# A minibinder against a DUF4160 protein

The target was a DUF4160 domain-containing protein from Cytophagales. Its site consisted mainly of strands and adjoining loops, mixing aromatic side chains, glycines and positive charges.

Target sequence: MSTIFHLFGFRFFYRMFDLSEPCHIHAGSGRKLCKYWIRADGTFVQAFAYYFTKSEIRKIEKALGENMTAIKASYEDDCKRAGIRPNYYQKEG

Starting 90-residue minibinder: SKKERRVERIYRRIFRVQKRAARIVRKEGFLSPKLQRRTSRIVARLIEKLIRVDPDALAPLPENIGSFPIDMIYYIIDNAEEIDALDDDQ

Predicted starting complex, target first:
């Protein structure tokens, strides 16, 4: 589990638990957790969101867009250390 | 409001189900296929109830309704101290 940053009271992090899983990012605080799949071009697709308001989701997605370079860089660094190729999400949203 | 309280109660029920599953995984290292299916069904029914009560008051629902909530289970395990503090909120 790698924490990348905190913003709007949420921790943004990902898990390298299963190396076959595409690049993703979570945002979480307390009972609230969401997950977004990340495509190679830096666009993203929501996988799920528990307990967030619409306003909170808008803030999270803004934070994802503004920090996507750092998210991808962290993921790609972890892939390099693990000796694997980056695996980005490829399904249409 | 009355609708907001009902929404909060449903979210609490979903979370309690997920916490129970997380406790079993933490203690035993796994959750049987039967318990995984039961957890998934209960959470899915509660999410569907939430949609009927208030489709607009809270965040979008999981894309994979009915799937076992593995990410939430591990999140609860990894963040147990923070989550246990929330029980004071009722």
């Amino acid at each position: 589990m790698s924490t990348i940053f905190h913003l709007f009271g949420f921790r943004f992090f990902y898990r390298m638990f299963d190396l076959s899983e595409p690049c993703h990012i979570h945002a979480g605080s307390g009972r609230k957790l969401c997950k977004y799949w990340i495509r190679a071009d830096g666009t993203f697709v929501q996988a799920f969101a528990y307990y967030f308001t619409k306003s909170e989701i808008r803030k999270i997605e803004k934070a994802l867009g503004e920090n996507m370079t750092a998210i991808k860089a962290s993921y790609e660094d972890d892939c390099k250390r693990a000796g694997i190729r980056p695996n980005y999400y490829q399904k249409e949203g | 409001s009355k609708k907001e309280r009902r929404v909060e109660r449903i979210y609490r029920r979903i979370f309690r189900v997920q916490k129970r599953a997380a406790r079993i995984v933490r203690k035993e290292g796994f959750l049987s296929p039967k318990l995984q299916r039961r957890t998934s069904r209960i959470v899915a029914r509660l999410i569907e109830k939430l949609i009927r009560v208030d489709p607009d008051a809270l965040a979008p629902l999981p894309e994979n309704i009915g799937s076992f909530p593995i990410d939430m289970i591990y999140y609860i395990i990894d963040n147990a101290e923070e989550i246990d503090a929330l029980d004071d909120d009722q």

The binder's third helix lay across target Phe13, Leu33 and Phe48 and beside the Gly30 loop, while its first helix met target Arg31 and Tyr51. All structures and binding outcomes here were computed, not measured. Each step began from the working design, the best so far, and only improvements were carried forward.

## The third helix and its neighbours

Step 1 made Phe15Tyr + Tyr75Lys. Binder Phe15 had touched target Arg31 and Tyr51. Binder Tyr75 had rested against target Phe13, Gly28, Gly30 and Leu33, hydrogen-bonding to the backbone of Ser29 and Gly30. Carrying both substitutions, the modelled complex appeared far less stable than the starting one. No reliable pose emerged. Losing the well-connected tyrosine ring was a plausible cause, although the two effects could not be separated.

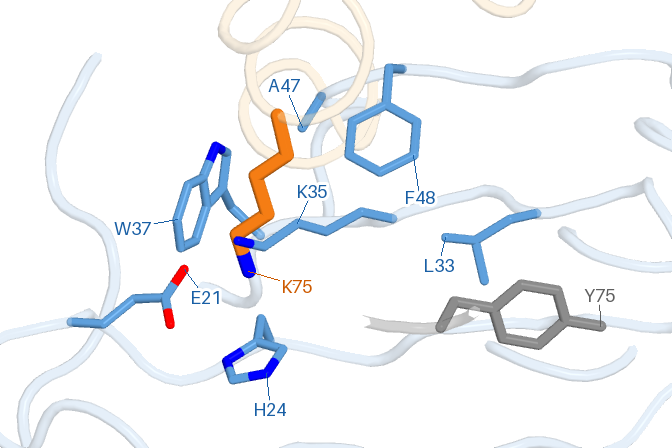
Tyr75Lys overlaid on the earlier pose, with the old side chain gray, the new one orange and target residues, including Leu33, Lys35 and Phe48, blue. Throughout, dashed lines are the polar contacts of just the one model drawn; the text follows the consensus of the predictions, so the two can differ.

Step 2 made Asp71Asn. The aspartate had touched target His26 and Phe48 and formed a salt bridge with Lys35, close to the like charge of Glu21. The substitution rendered the binder far less potent in predicted binding. It could not be placed with confidence, so no contacts explained why a neutral side chain of similar size fared poorly.

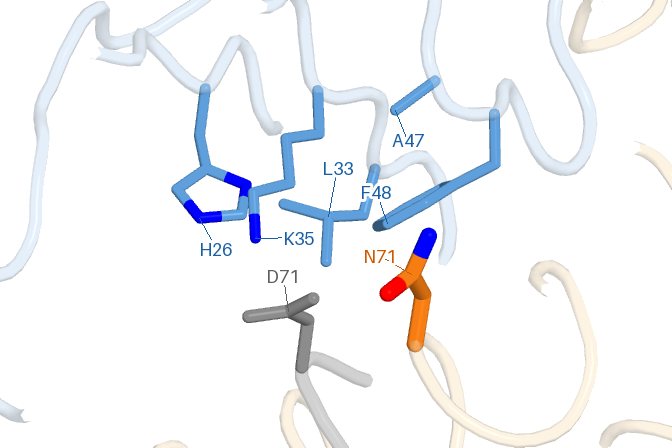
Asp71Asn overlaid on the earlier pose, near target His26, Lys35 and Phe48.

Step 3 made Arg23Lys + Asp71Ser. Binder Arg23, in the first helix, had no steady target contact, while Asp71 sat among target Glu21, His26, Lys35 and Phe48. Against the working design, the variant won on predicted affinity, and both substitutions were kept. Ser71 touched only target Phe48, Lys23 stayed unengaged, and binder Glu8 gained a hydrogen bond to target Tyr51. A smaller residue may have fitted position 71 better, though this step alone could not assign credit.

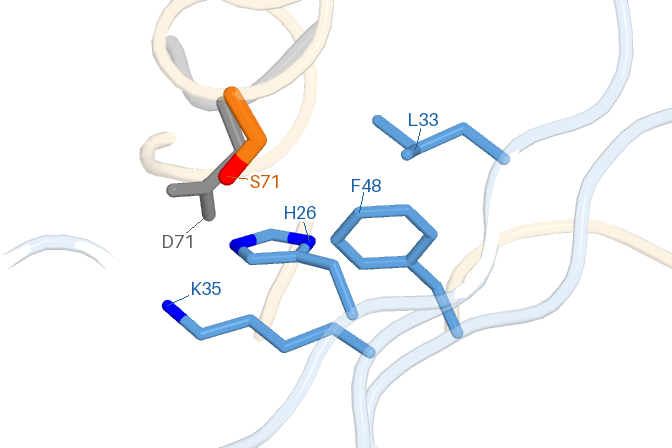
Asp71Ser beside target His26, Leu33, Lys35 and Phe48.

Step 4 made Ser67Asp in the loop before the third helix, where the serine had no lasting target contact. The variant was predicted to be a better binder and became the working design. Asp67 formed a salt bridge with target Lys35, the former partner of binder Asp71. That attraction presumably outweighed repulsion from nearby target Glu21.

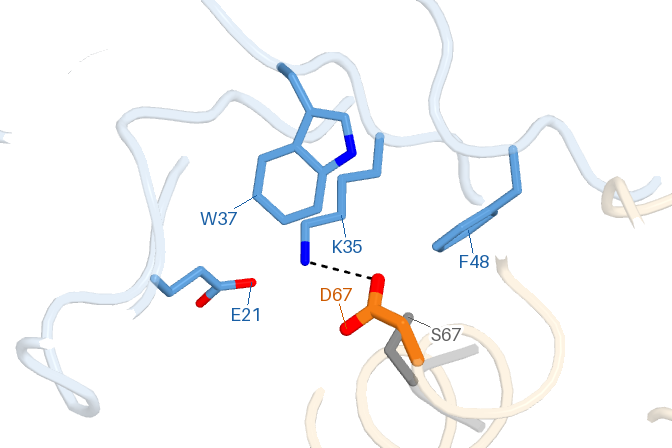
Ser67Asp with target Glu21, Lys35, Trp37 and Phe48.

Step 5 made Tyr74Ser in the third helix, where the ring had leaned on target Arg15. With this substitution, the computed complex appeared less stable than that of the working design. Ser74 made no steady contact, and the binder adopted a different pose. Serine was probably too short to supply the ring's packing.

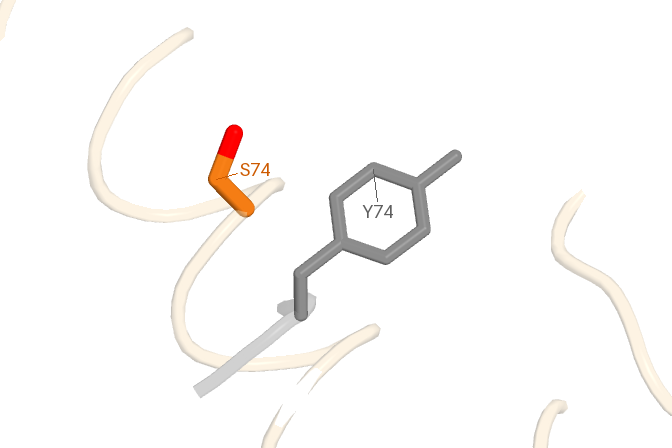
Tyr74Ser with the old binder overlaid on the new pose and no target residue close enough to draw.

## The binder's loops and the target's Gly30 loop

Step 6 made Pro60Asn + Glu82Ile. Binder Pro60, in a loop, had rested on target Phe48, and Glu82, in the third helix, had hydrogen-bonded to the target's Gly30 backbone. The pair left the binder far less potent in the prediction. No dependable pose was found. Losing either proline's rigid packing or glutamate's hydrogen bond could have been responsible.

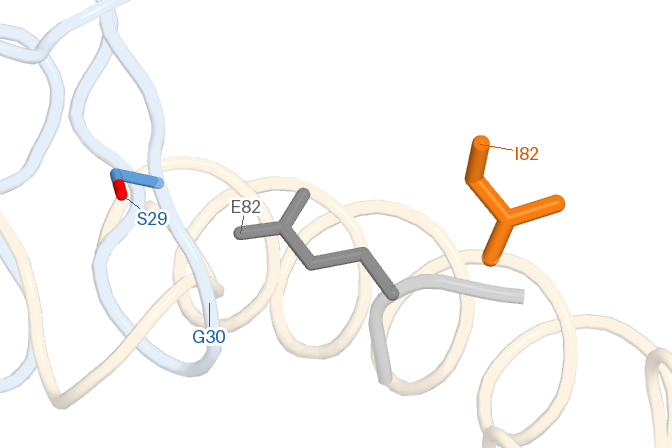
Glu82Ile overlaid on the earlier pose, beside target Ser29 and Gly30.

Step 7 made Leu61His + Tyr75Leu. Binder Leu61 had grazed target Ala47, while Tyr75 spanned target Phe13, Leu33 and the backbone around Gly30. The variant lost to the working design on predicted affinity. His61 only brushed target Gln46 and Ala47. Leu75 touched target Arg31 and Leu33 without hydrogen bonds, and the first helix's contacts rearranged. Leucine likely replaced only part of tyrosine's role, though His61 may also have contributed.

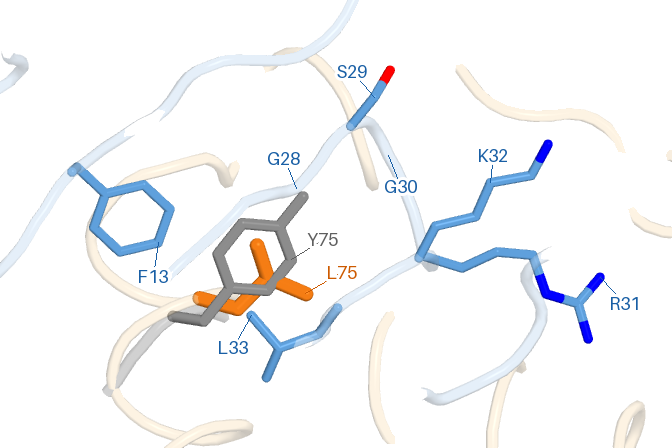
Tyr75Leu among target Phe13, Gly30, Arg31 and Leu33.

Step 8 made Leu86Ala in the binder's tail, where leucine had covered target Gly30 and Arg31. The variant was modelled as a worse binder than the working design. Ala86 scarcely reached either residue. The lost packing apparently mattered more than gains elsewhere, including a hydrogen bond from binder Asn64 to target Trp37.

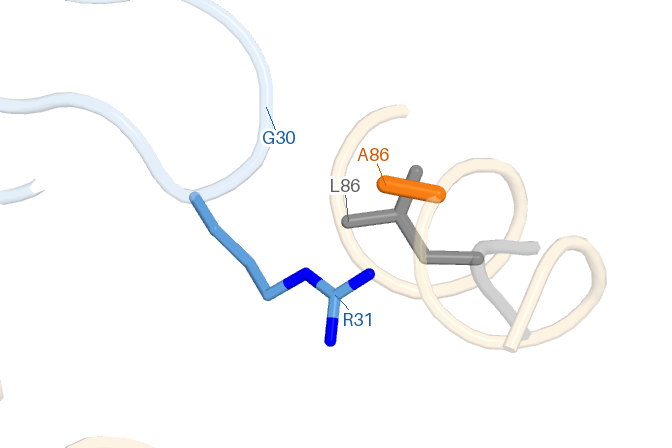
Leu86Ala next to target Gly30 and Arg31.

## Around the target's Lys35 and Arg15

Step 9 made Ser71Asp, restoring the original residue where serine had touched target Phe48. Carrying it, the predicted complex appeared far less stable than that of the working design. Asp71 regained its salt bridge with target Lys35 and its proximity to Glu21, while binder Asn64 lost contact with target Ala47. This isolated the value of serine in a design containing Asp67. Crowded negative charges may have hurt, but neutral asparagine had also fared badly, suggesting that size mattered.

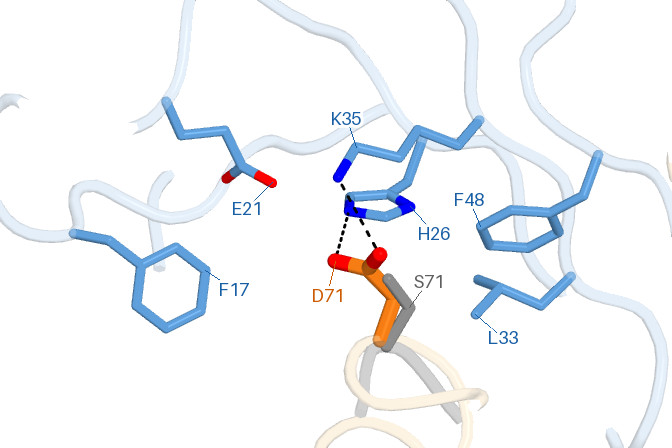
Ser71Asp with target Glu21, His26, Lys35 and Phe48.

Step 10 made Asp78Pro in the third helix. The aspartate had touched target Met1 and formed a salt bridge with Arg15. The substitution rendered the binder far less potent in computed binding. The variant had no trustworthy pose. Proline removed the charge and, lacking a backbone amide hydrogen, probably disturbed the helix too.

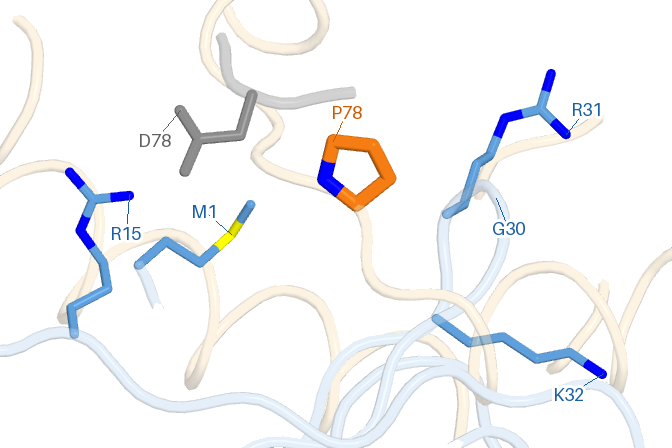
Asp78Pro overlaid on the earlier pose, with target Met1, Arg15 and Gly30.

Step 11 made Asp78Leu + Asp88Glu. Binder Asp78 had paired with target Arg15, while Asp88, in the tail, had only skimmed target Arg31. Against the working design, the variant lost heavily on predicted affinity. The pose shifted, Leu78 settled on target Phe13, and Glu88 found no steady partner. Together with the proline result, this suggested that the salt bridge was important, although the leucine was not tested alone.

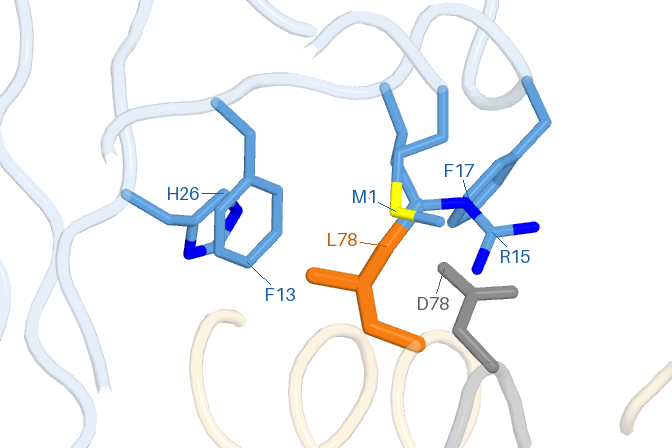
Asp78Leu near target Met1, Phe13 and Arg15, with the old binder overlaid on the new pose.

## The second helix and the following loop

Step 12 made Gln36Leu in the second helix, where glutamine had no steady target contact. The variant was predicted to be a far better binder and became the working design. Leu36 made no steady contact either. Elsewhere, binder Leu58 and Ala59 gained backbone-to-backbone hydrogen bonds with target Tyr51 and Ala49, respectively, while binder Asn64 released target Ala47. Leucine may have stabilized the binder's fold and repositioned the loop, but no direct contact explained the gain.

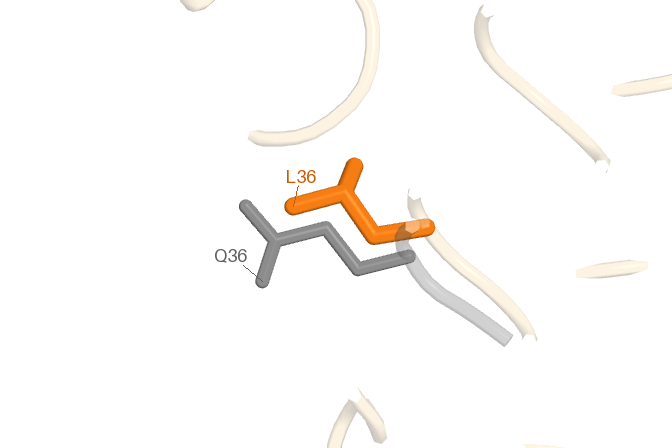
Gln36Leu, with no target residue near enough to draw.

Step 13 made Ala59Met in that loop, where alanine had paired with the backbone of target Ala49. With methionine, the modelled complex appeared less stable than that of the working design. Met59 lay against target Tyr50, but the backbone bonds from binder positions 58 and 59 disappeared. Accommodating the larger side chain probably pulled the loop out of alignment.

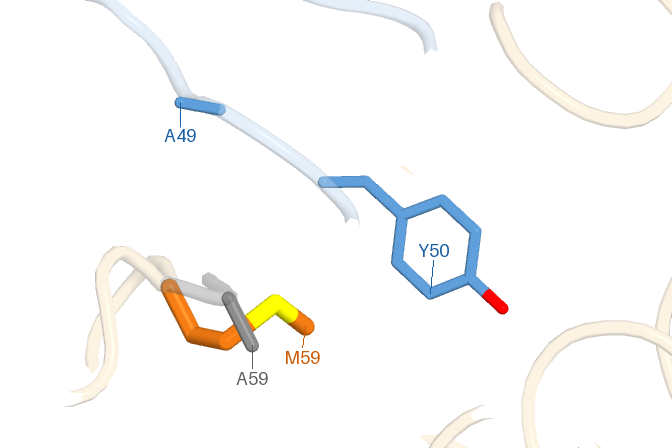
Ala59Met beside target Ala49 and Tyr50.

## Helix contacts at the target's Gly30 and Tyr50

Step 14 made Tyr75Ile. The tyrosine had still packed against target Phe13 and Leu33 and bonded to the backbone of Ser29 and Gly30. The substitution was predicted to render the binder far less potent. No convincing pose remained. Like lysine and leucine, isoleucine lacks a flat ring and a hydroxyl, a combination that likely suited this glycine-rich surface with its accessible backbone.

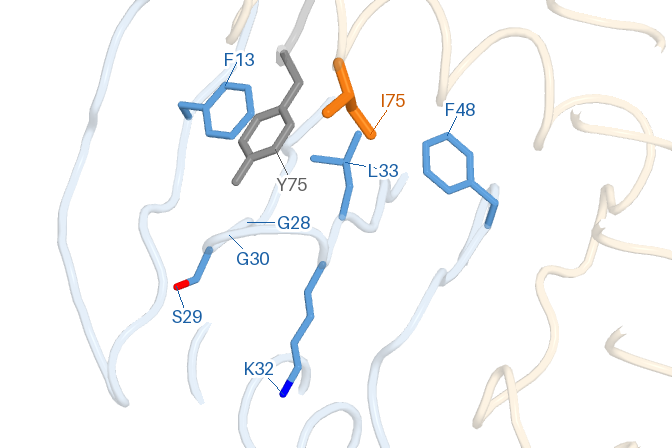
Tyr75Ile overlaid on the earlier pose, among target Phe13, Ser29, Gly30 and Leu33.

Step 15 made Glu82Leu, replacing a hydrogen-bond partner of the target's Gly30 backbone. The variant lost to the working design by a wide margin on computed affinity. Leu82 met target Phe13 and Arg15 in a shifted pose, and binder Leu58 and Leu86 lost contacts. Glutamate may have held the helix in register, consistent with the poor result for the pair containing Glu82Ile.

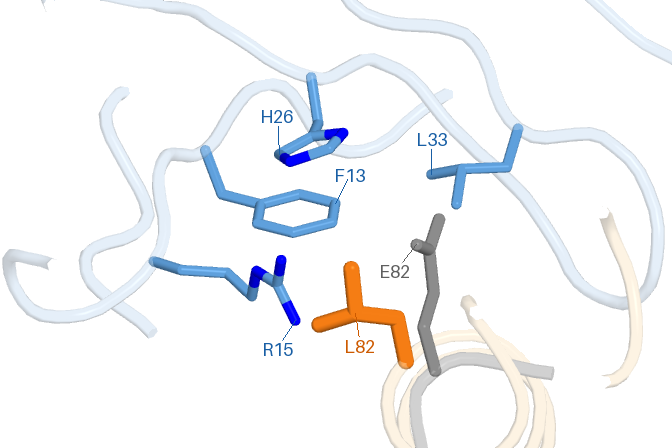
Glu82Leu near target Phe13 and Arg15, with the old binder overlaid on the new pose.

Step 16 made Ile14Met in the first helix, where isoleucine had pressed against target Tyr50. The variant was predicted to be a far worse binder than the working design. Met14 had no steady contact, the pose shifted, and binder Glu8 and Tyr11 lost hydrogen bonds to target Tyr51 and Tyr50, respectively. The compact, branched isoleucine probably seated this helix better than flexible methionine did.

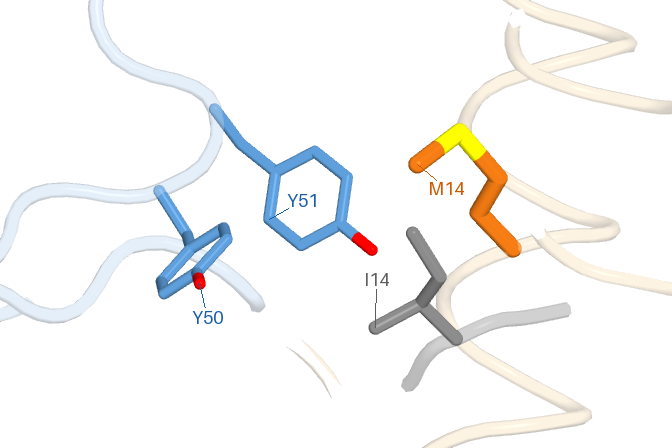
Ile14Met with target Tyr50 and Tyr51.

## The whole interface

The best design came from step 12 and carried Arg23Lys + Gln36Leu + Ser67Asp + Asp71Ser. It was predicted to bind far better than the start, with a confidently modelled interface.

Final sequence: SKKERRVERIYRRIFRVQKRAAKIVRKEGFLSPKLLRRTSRIVARLIEKLIRVDPDALAPLPENIGDFPISMIYYIIDNAEEIDALDDDQ

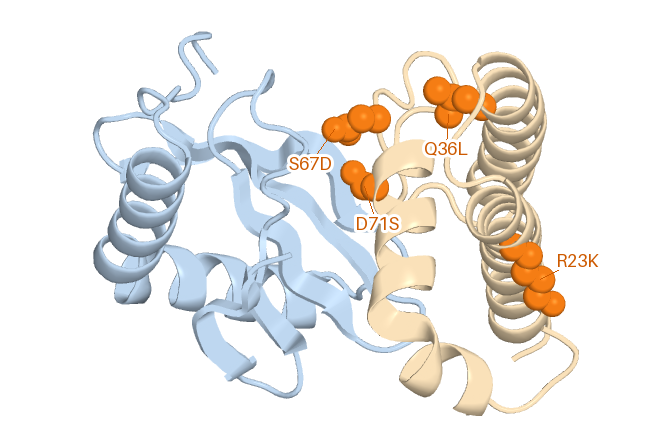
The final complex, with the target pale blue, the binder pale orange and side chains differing from the start as orange spheres.

Along the binder's third helix, the predictions favored a small Ser71, an aromatic Tyr74, and Tyr75 with both ring and hydroxyl against the target's Gly30 region. They favored acidic binder residues with specific partners: Asp67 for target Lys35, Asp78 for target Arg15, and Glu82 for the target's Gly30 backbone.

Around that core, they favored branched Ile14 against target Tyr50, bulky Leu86 over target Gly30 and Arg31, and a small Ala59 that allowed backbone pairing with the target. Binder Leu36 appeared to help indirectly. They argued against aspartate or asparagine at binder position 71, proline at 78, aliphatic replacements at 75, 78 or 82, methionine at 14 or 59, and shortening the side chains at 74 or 86.